# Side-chain swaps in a nanobody against a phage connector protein

Our target is the phage gp6-like head-tail connector protein from Bacillota.

Target sequence: MKISDVTIDDLKEYAHVYHNEDDKLFTSILAAGKSYIKGYTGLSIEKMDELEDITIVLFVLSNEMYDNRTFSVQDDKVNFVVKSILDMHSINLL

Starting nanobody, numbered sequentially along the chain: QVQLQESGGGLVQPGGSLRLSCAASGTDIKNSIMGWYRQAPGKERELVASILDYGKKLYAESVEGRFTISRDNVKNTLYLQMNSLKPEDTAMYYCRDLLRGSWGQGTQVTVSS

A model of the two together, with the target as the first chain:
Amino acid sequence: MKISDVTIDDLKEYAHVYHNEDDKLFTSILAAGKSYIKGYTGLSIEKMDELEDITIVLFVLSNEMYDNRTFSVQDDKVNFVVKSILDMHSINLL
Amino acid sequence: QVQLQESGGGLVQPGGSLRLSCAASGTDIKNSIMGWYRQAPGKERELVASILDYGKKLYAESVEGRFTISRDNVKNTLYLQMNSLKPEDTAMYYCRDLLRGSWGQGTQVTVSS
Repeated sequence: MKISDVTIDDLKEYAHVYHNEDDKLFTSILAAGKSYIKGYTGLSIEKMDELEDITIVLFVLSNEMYDNRTFSVQDDKVNFVVKSILDMHSINLL
Repeated sequence: QVQLQESGGGLVQPGGSLRLSCAASGTDIKNSIMGWYRQAPGKERELVASILDYGKKLYAESVEGRFTISRDNVKNTLYLQMNSLKPEDTAMYYCRDLLRGSWGQGTQVTVSS
């Protein structure tokens, strides 16, 4: 699944949310998650669509943001899965 | 400690099928995010299939409809059913526990006539 093809319904399924009362929150979370990944990696959306494990990061980040009821993602809240995948694809060498 | 052991690779003709297995120990795969990666000569490792901790399956576009990821929670084993194999599927295939960052040693898949 390409990151561009992810919908809020996909995020809701991952979070076990079966109602529509938080759809605006999920819409904001989807945008924030993509923006975080793009900022972290320095990649274009087109390149991100070629990297299918980046889509896993979007699901994990979105579930963390939903569980915390926040629209923002900060580095101190990034879990091991997120960092491990993003570092594989980041254009920043460490 | 986590150990992942791949098996089931081999030589197969185009259009053929293989089933890869990944036996896990030191982790409970039903509560993890598991994936199959592949690396062709001269290329970077790429994810081909994953199964999330709640059971959602994700596929690379290049393998969707041909490959099926699954797990047997009793045997603690991850599978990749590979159908309609093409020469471009030739690679070393690796099992990964993404929550722990663990990799298997890999199993070679070669598709040639």

Every structure and outcome here is a computed prediction, with nothing measured at the bench.

## S50I, Y54F and L58I

With S50I, Y54F and L58I, predicted binding comes out far weaker than for the starting design, our template. In the template's CDR2, S50 grazes target I56, Y54 rests against target E13, Y14 and H16, and L58 covers target F59. The candidate has no reliable docked position, so we cannot tell which swap does the damage.

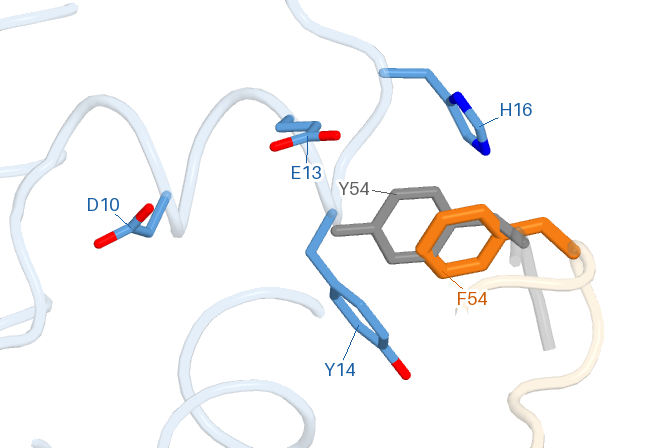
Y54F beside target D10, E13, Y14 and H16, with the old side chain gray, the new one orange and target residues blue. Each close-up shows one of several predicted models, with close polar atoms joined by dashes; the discussion ignores those that don't recur across predictions.

## L52F

Bearing the L52F swap, the binder is predicted to bind far more strongly. Both side chains at this CDR2 position meet target Y14, I56 and F59, but the larger ring probably fills that aromatic, hydrophobic patch better. Among the surrounding shifts, binder I33 picks up target Y14 and I56, while binder D53 loses its hydrogen bond to Y14. This candidate becomes the template.

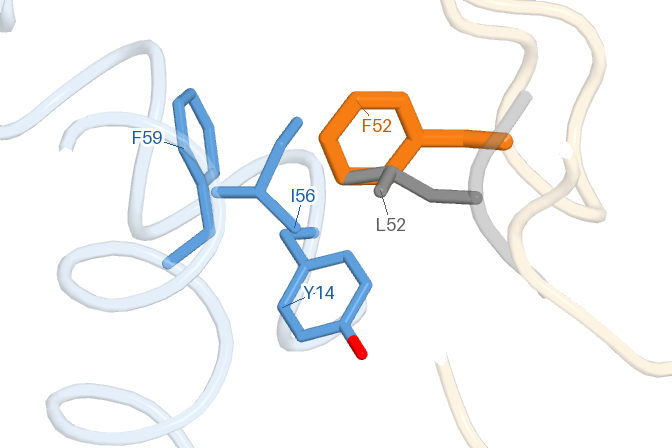
L52F among target Y14, I56 and F59.

## L98F

As a variant of the template, L98F is a weaker predicted binder. The CDR3 leucine touches target I56, and phenylalanine reaches target I85 as well, but binder I33 loses target Y14. Perhaps fitting the ring disturbs its neighbours. We keep the leucine.

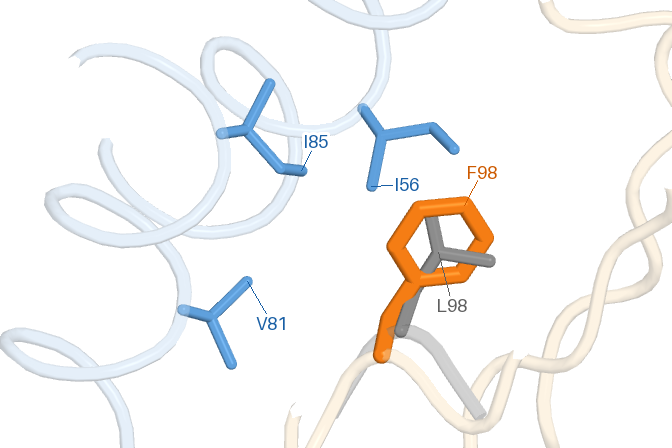
L98F with target I56, V81 and I85.

## D53H

With D53H, modelled binding comes out far weaker than for the template. The binder's aspartate, in CDR2, only brushes target Y14, yet with histidine the complex cannot be placed with confidence. So slight a contact does not explain the loss.

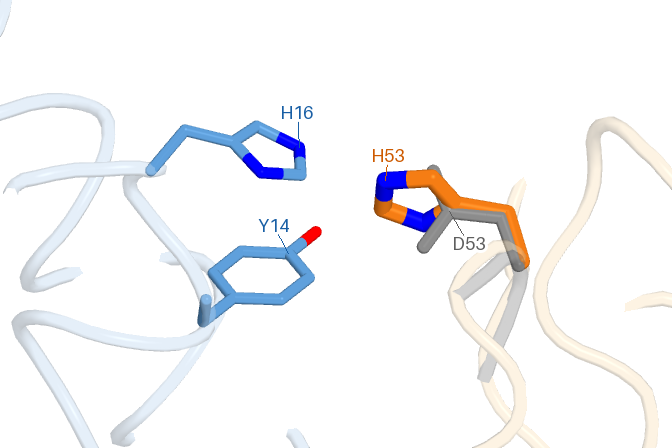
D53H laid onto the template's pose, near target Y14 and H16.

## L99T

Bearing L99T, the binder is expected to hold the target less strongly. Leucine in CDR3 lies against target V81, which threonine hardly reaches, and neighbouring binder L98 loses target I56. The shorter, more polar side chain probably covers too little of this hydrophobic surface.

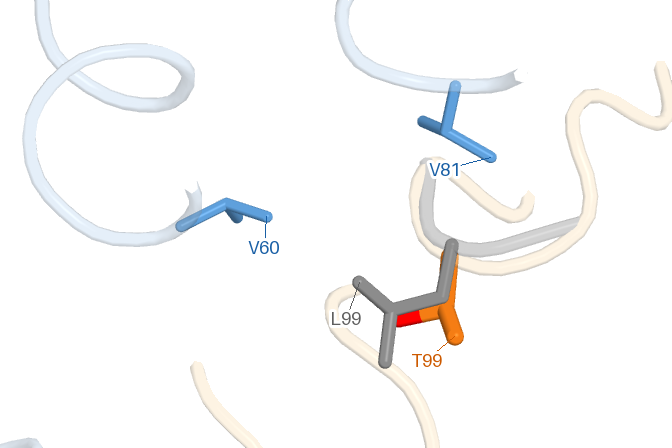
L99T beside target V60 and V81.

## Y59R, R96N and L98R

The candidate combining Y59R, R96N and L98R is a far weaker binder in the prediction. In the template, Y59 pairs its backbone with that of target M1, R96 hydrogen-bonds to target S84, and L98 contacts target I56. No dependable arrangement emerges after the swaps. A charge facing hydrophobic I56 is a plausible culprit, though it is not tested alone.

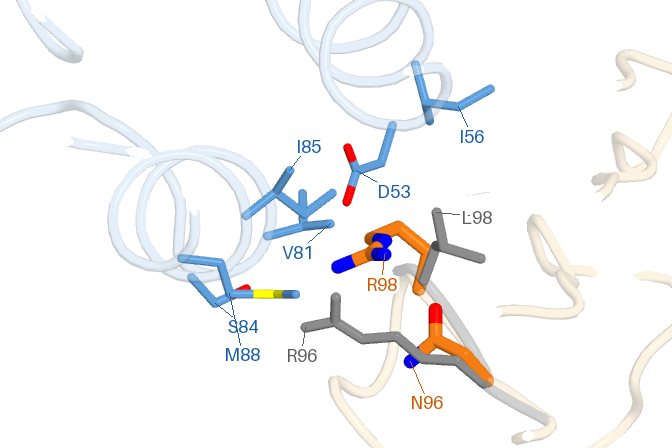
L98R and R96N laid onto the template's pose, with target D53, I56, V81, S84, I85 and M88.

## I33L

With I33L, computed binding comes out far weaker than for the template. Isoleucine in CDR1 touches both target Y14 and I56, whereas leucine keeps only I56. These side chains are isomers, so the position of the branch seems to matter here, beyond size or hydrophobicity.

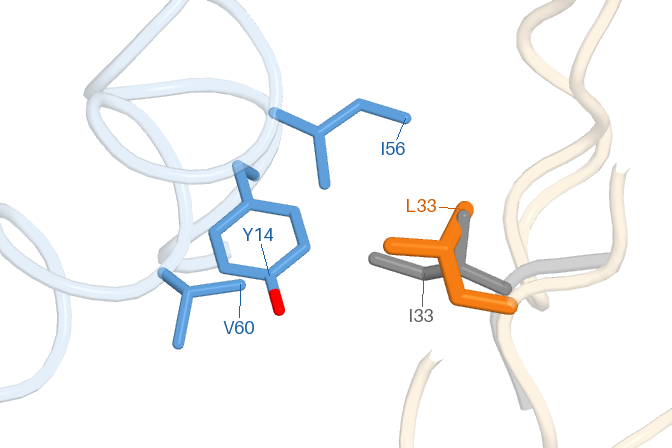
I33L with target Y14, I56 and V60.

## G101L

Bearing G101L, the binder has about the same predicted strength. Glycine in CDR3 scarcely meets target F80, while leucine settles against it. Binder L99 also gains target V60, but binder K56 loses its salt bridge to target E13. The gains and the loss may cancel, and the template stays.

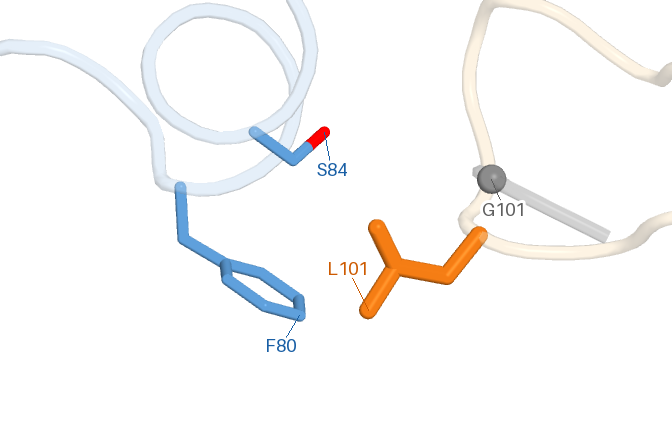
G101L beside target F80 and S84.

## K56G and Y59H

The variant with K56G and Y59H is a far weaker predicted binder. Binder K56, in CDR2, forms salt bridges with target D10 and E13 and leans on target F59, and glycine gives all of that up. Histidine preserves the backbone hydrogen bond to target M1. Suspicion therefore falls on losing the lysine, although the swaps come together and other contacts shift too.

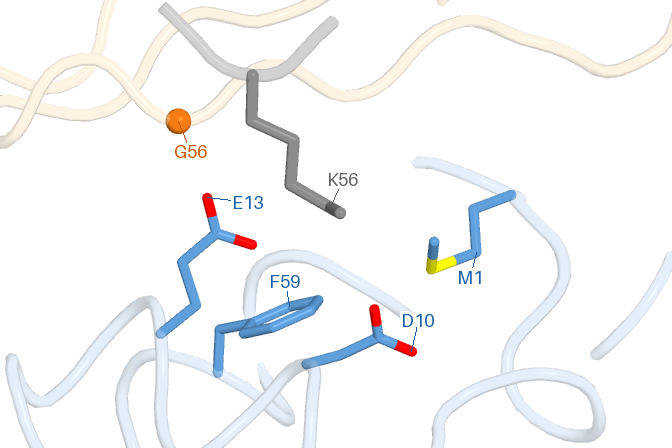
K56G with target M1, D10, E13 and F59.

## S50F, Y59K and R96W

With S50F, Y59K and R96W, predicted binding comes out far weaker than for the template. The original residues supply, respectively, a light touch on target I56, a backbone bond to target M1 and a hydrogen bond to target S84. Two bulky rings may crowd the interface, but the candidate's placement is too uncertain to tell.

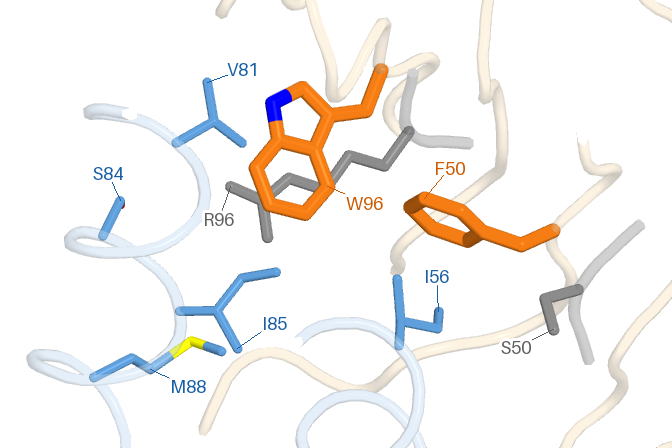
R96W and S50F with target I56, V81, S84, I85 and M88.

## D53E, L99Y and G101L

Bearing D53E, L99Y and G101L, the binder is modelled as binding far less strongly. Glutamate loses the aspartate's faint touch on target Y14, tyrosine retains target V81, and leucine covers target F80 and S84. Other contacts form, but binder I33, L47 and Y54 part from target Y14, E52 and E13, respectively. Since G101L alone is about neutral, the other swaps or the combination are the likelier cause.

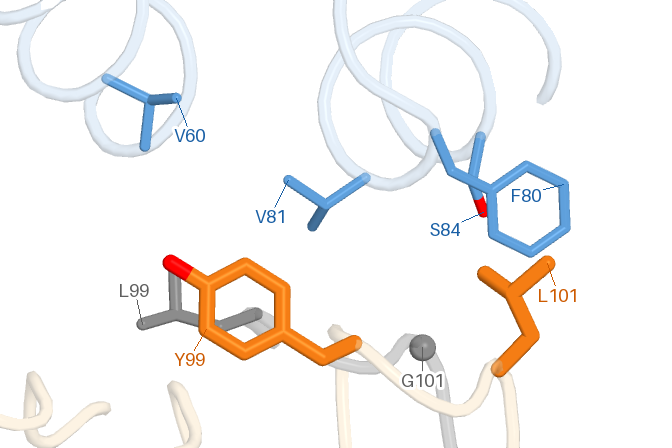
L99Y and G101L with target V60, F80, V81 and S84.

## I33P and S50D

The candidate carrying I33P and S50D is a far weaker computed binder. The template's I33 sits against target Y14 and I56, with its S50 just reaching I56, whereas the candidate finds no convincing binding mode. Proline may distort CDR1, and aspartate may bury a charge beside a hydrophobic residue.

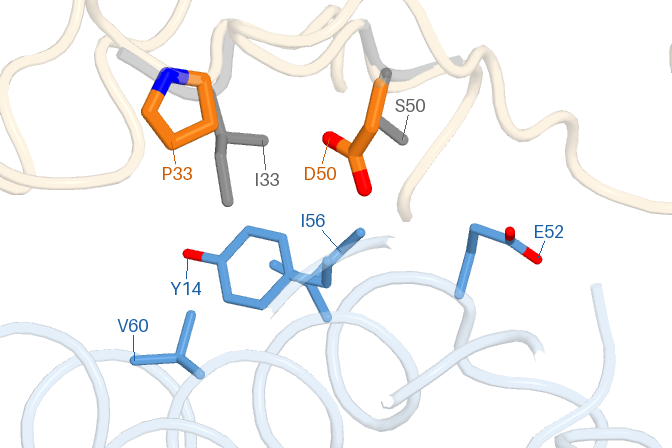
I33P and S50D laid onto the template's pose, with target Y14, E52, I56 and V60.

## Y54K and L99K

With Y54K and L99K, predicted binding comes out stronger than for the template. Binder K54 gives up the tyrosine's contact with target E13, keeps target Y14 and adds a hydrogen bond to target N63. Binder K99 still lies on target V81, presumably using the long hydrocarbon stem that threonine lacks.

Meanwhile, binder I33 trades target Y14 and I56 for V81, binder L47 and S50 close on target I56, and binder K56 loses its bridge to target D10. We cannot divide the credit, and both lysines enter the template.

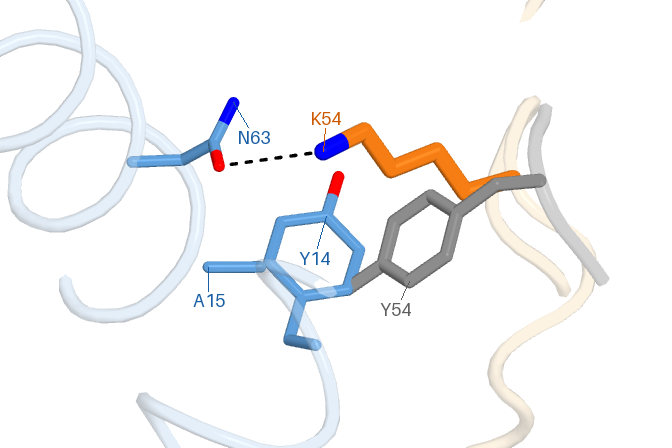
Y54K with target Y14, A15 and N63, the old binder laid onto the new pose.

## R100D

Bearing R100D, the binder is expected to bind with roughly unchanged strength. The CDR3 arginine only skims target F80, aspartate makes no lasting contact, and binder L98 loses target I56. Tolerance of a charge reversal suggests a peripheral position. We keep the arginine.

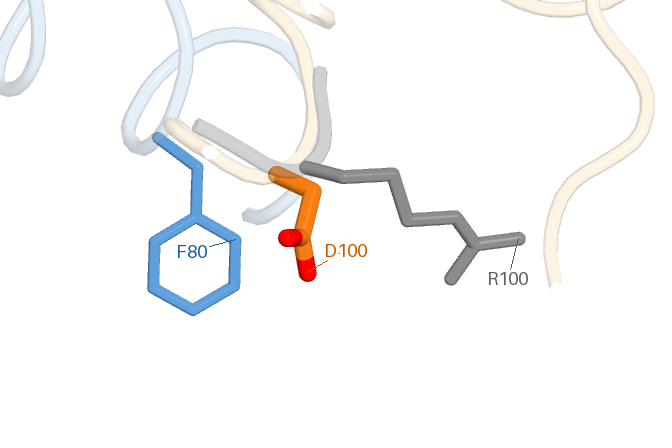
R100D near target F80.

## I29V, S50V and L98F

As a variant of the template, the candidate with I29V, S50V and L98F is a stronger predicted binder. Binder position 29, in CDR1, has no stable target contact before or after. Binder V50 meets target I56 as serine does, and F98 keeps leucine's target partners I56, V81 and I85. Binder L58 loses target T55 and I56, and binder R96 its bond to target S84.

Valine and phenylalanine may suit this hydrophobic surface better. Recall, though, that L98F alone hurts an earlier template, so its effect may depend on context, or its companions may outweigh it. All three swaps join the template.

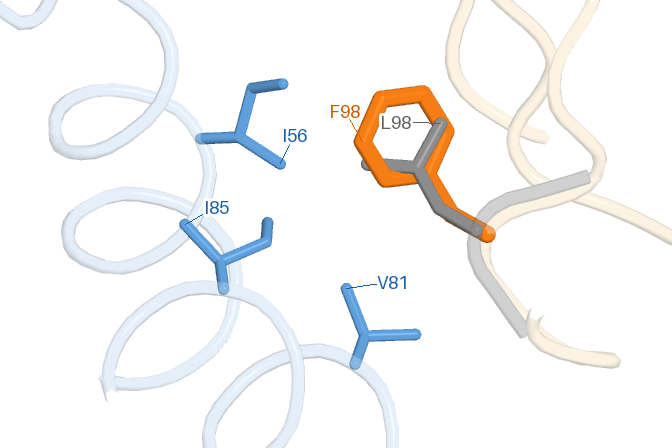
L98F among target I56, V81 and I85.

## D53Y

With D53Y, modelled binding comes out far weaker than for the template. Tyrosine, like aspartate, only grazes target Y14. Binder R96 regains target S84, while binder E61 approaches the like-charged target E52. These shifts hardly explain so large a drop. Since every candidate replacing binder D53 fares badly, the aspartate may support the shape of CDR2.

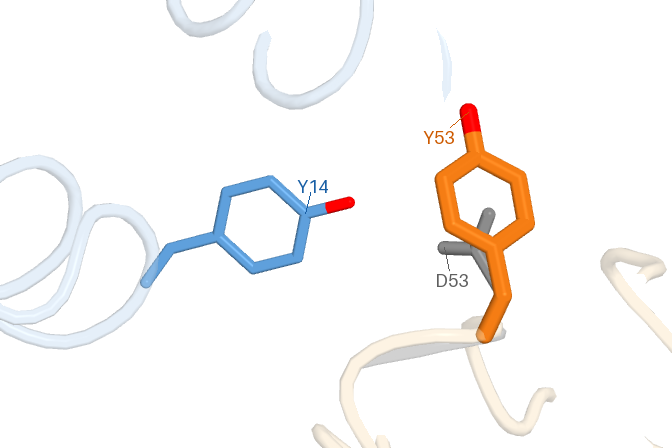
D53Y beside target Y14.

## What the predictions favor

The best design carries I29V, S50V, L52F, Y54K, L98F and L99K. Its interface is modelled with confidence, and its predicted binding is far stronger than at the start.

Final sequence: QVQLQESGGGLVQPGGSLRLSCAASGTDVKNSIMGWYRQAPGKERELVAVIFDKGKKLYAESVEGRFTISRDNVKNTLYLQMNSLKPEDTAMYYCRDFKRGSWGQGTQVTVSS

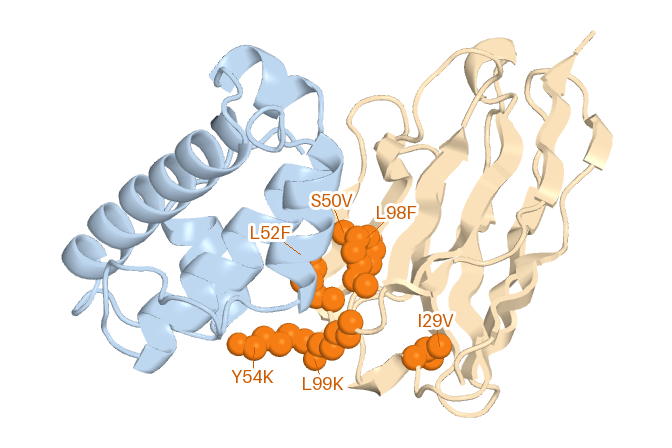
The whole final complex, with the target pale blue, the binder pale orange and side chains that differ from the start as orange spheres.

The predictions favor a closely fitted hydrophobic centre. The clearest preference is phenylalanine at binder position 52, against target Y14, I56 and F59. Binder L47, V50 and F98 also gather around target I56, with F98 extending to target V81 and I85. Isoleucine at binder position 33 and a long side chain at 99 help cover V81.

Around that centre, the favored design uses polar partners. Binder K56 pairs with target E13, and binder K54 bonds to target N63. From the framework, Y37 hydrogen-bonds to target D53 and E61 pairs with target K2, while binder Y59 holds target M1 through its backbone.

The predictions argue against replacing binder D53, moving the branch at 33 or shortening 99 to threonine. More tentatively, since these swaps come only in combinations, they disfavor removing binder K56, putting bulk or charge at 50, and placing a charge at 98.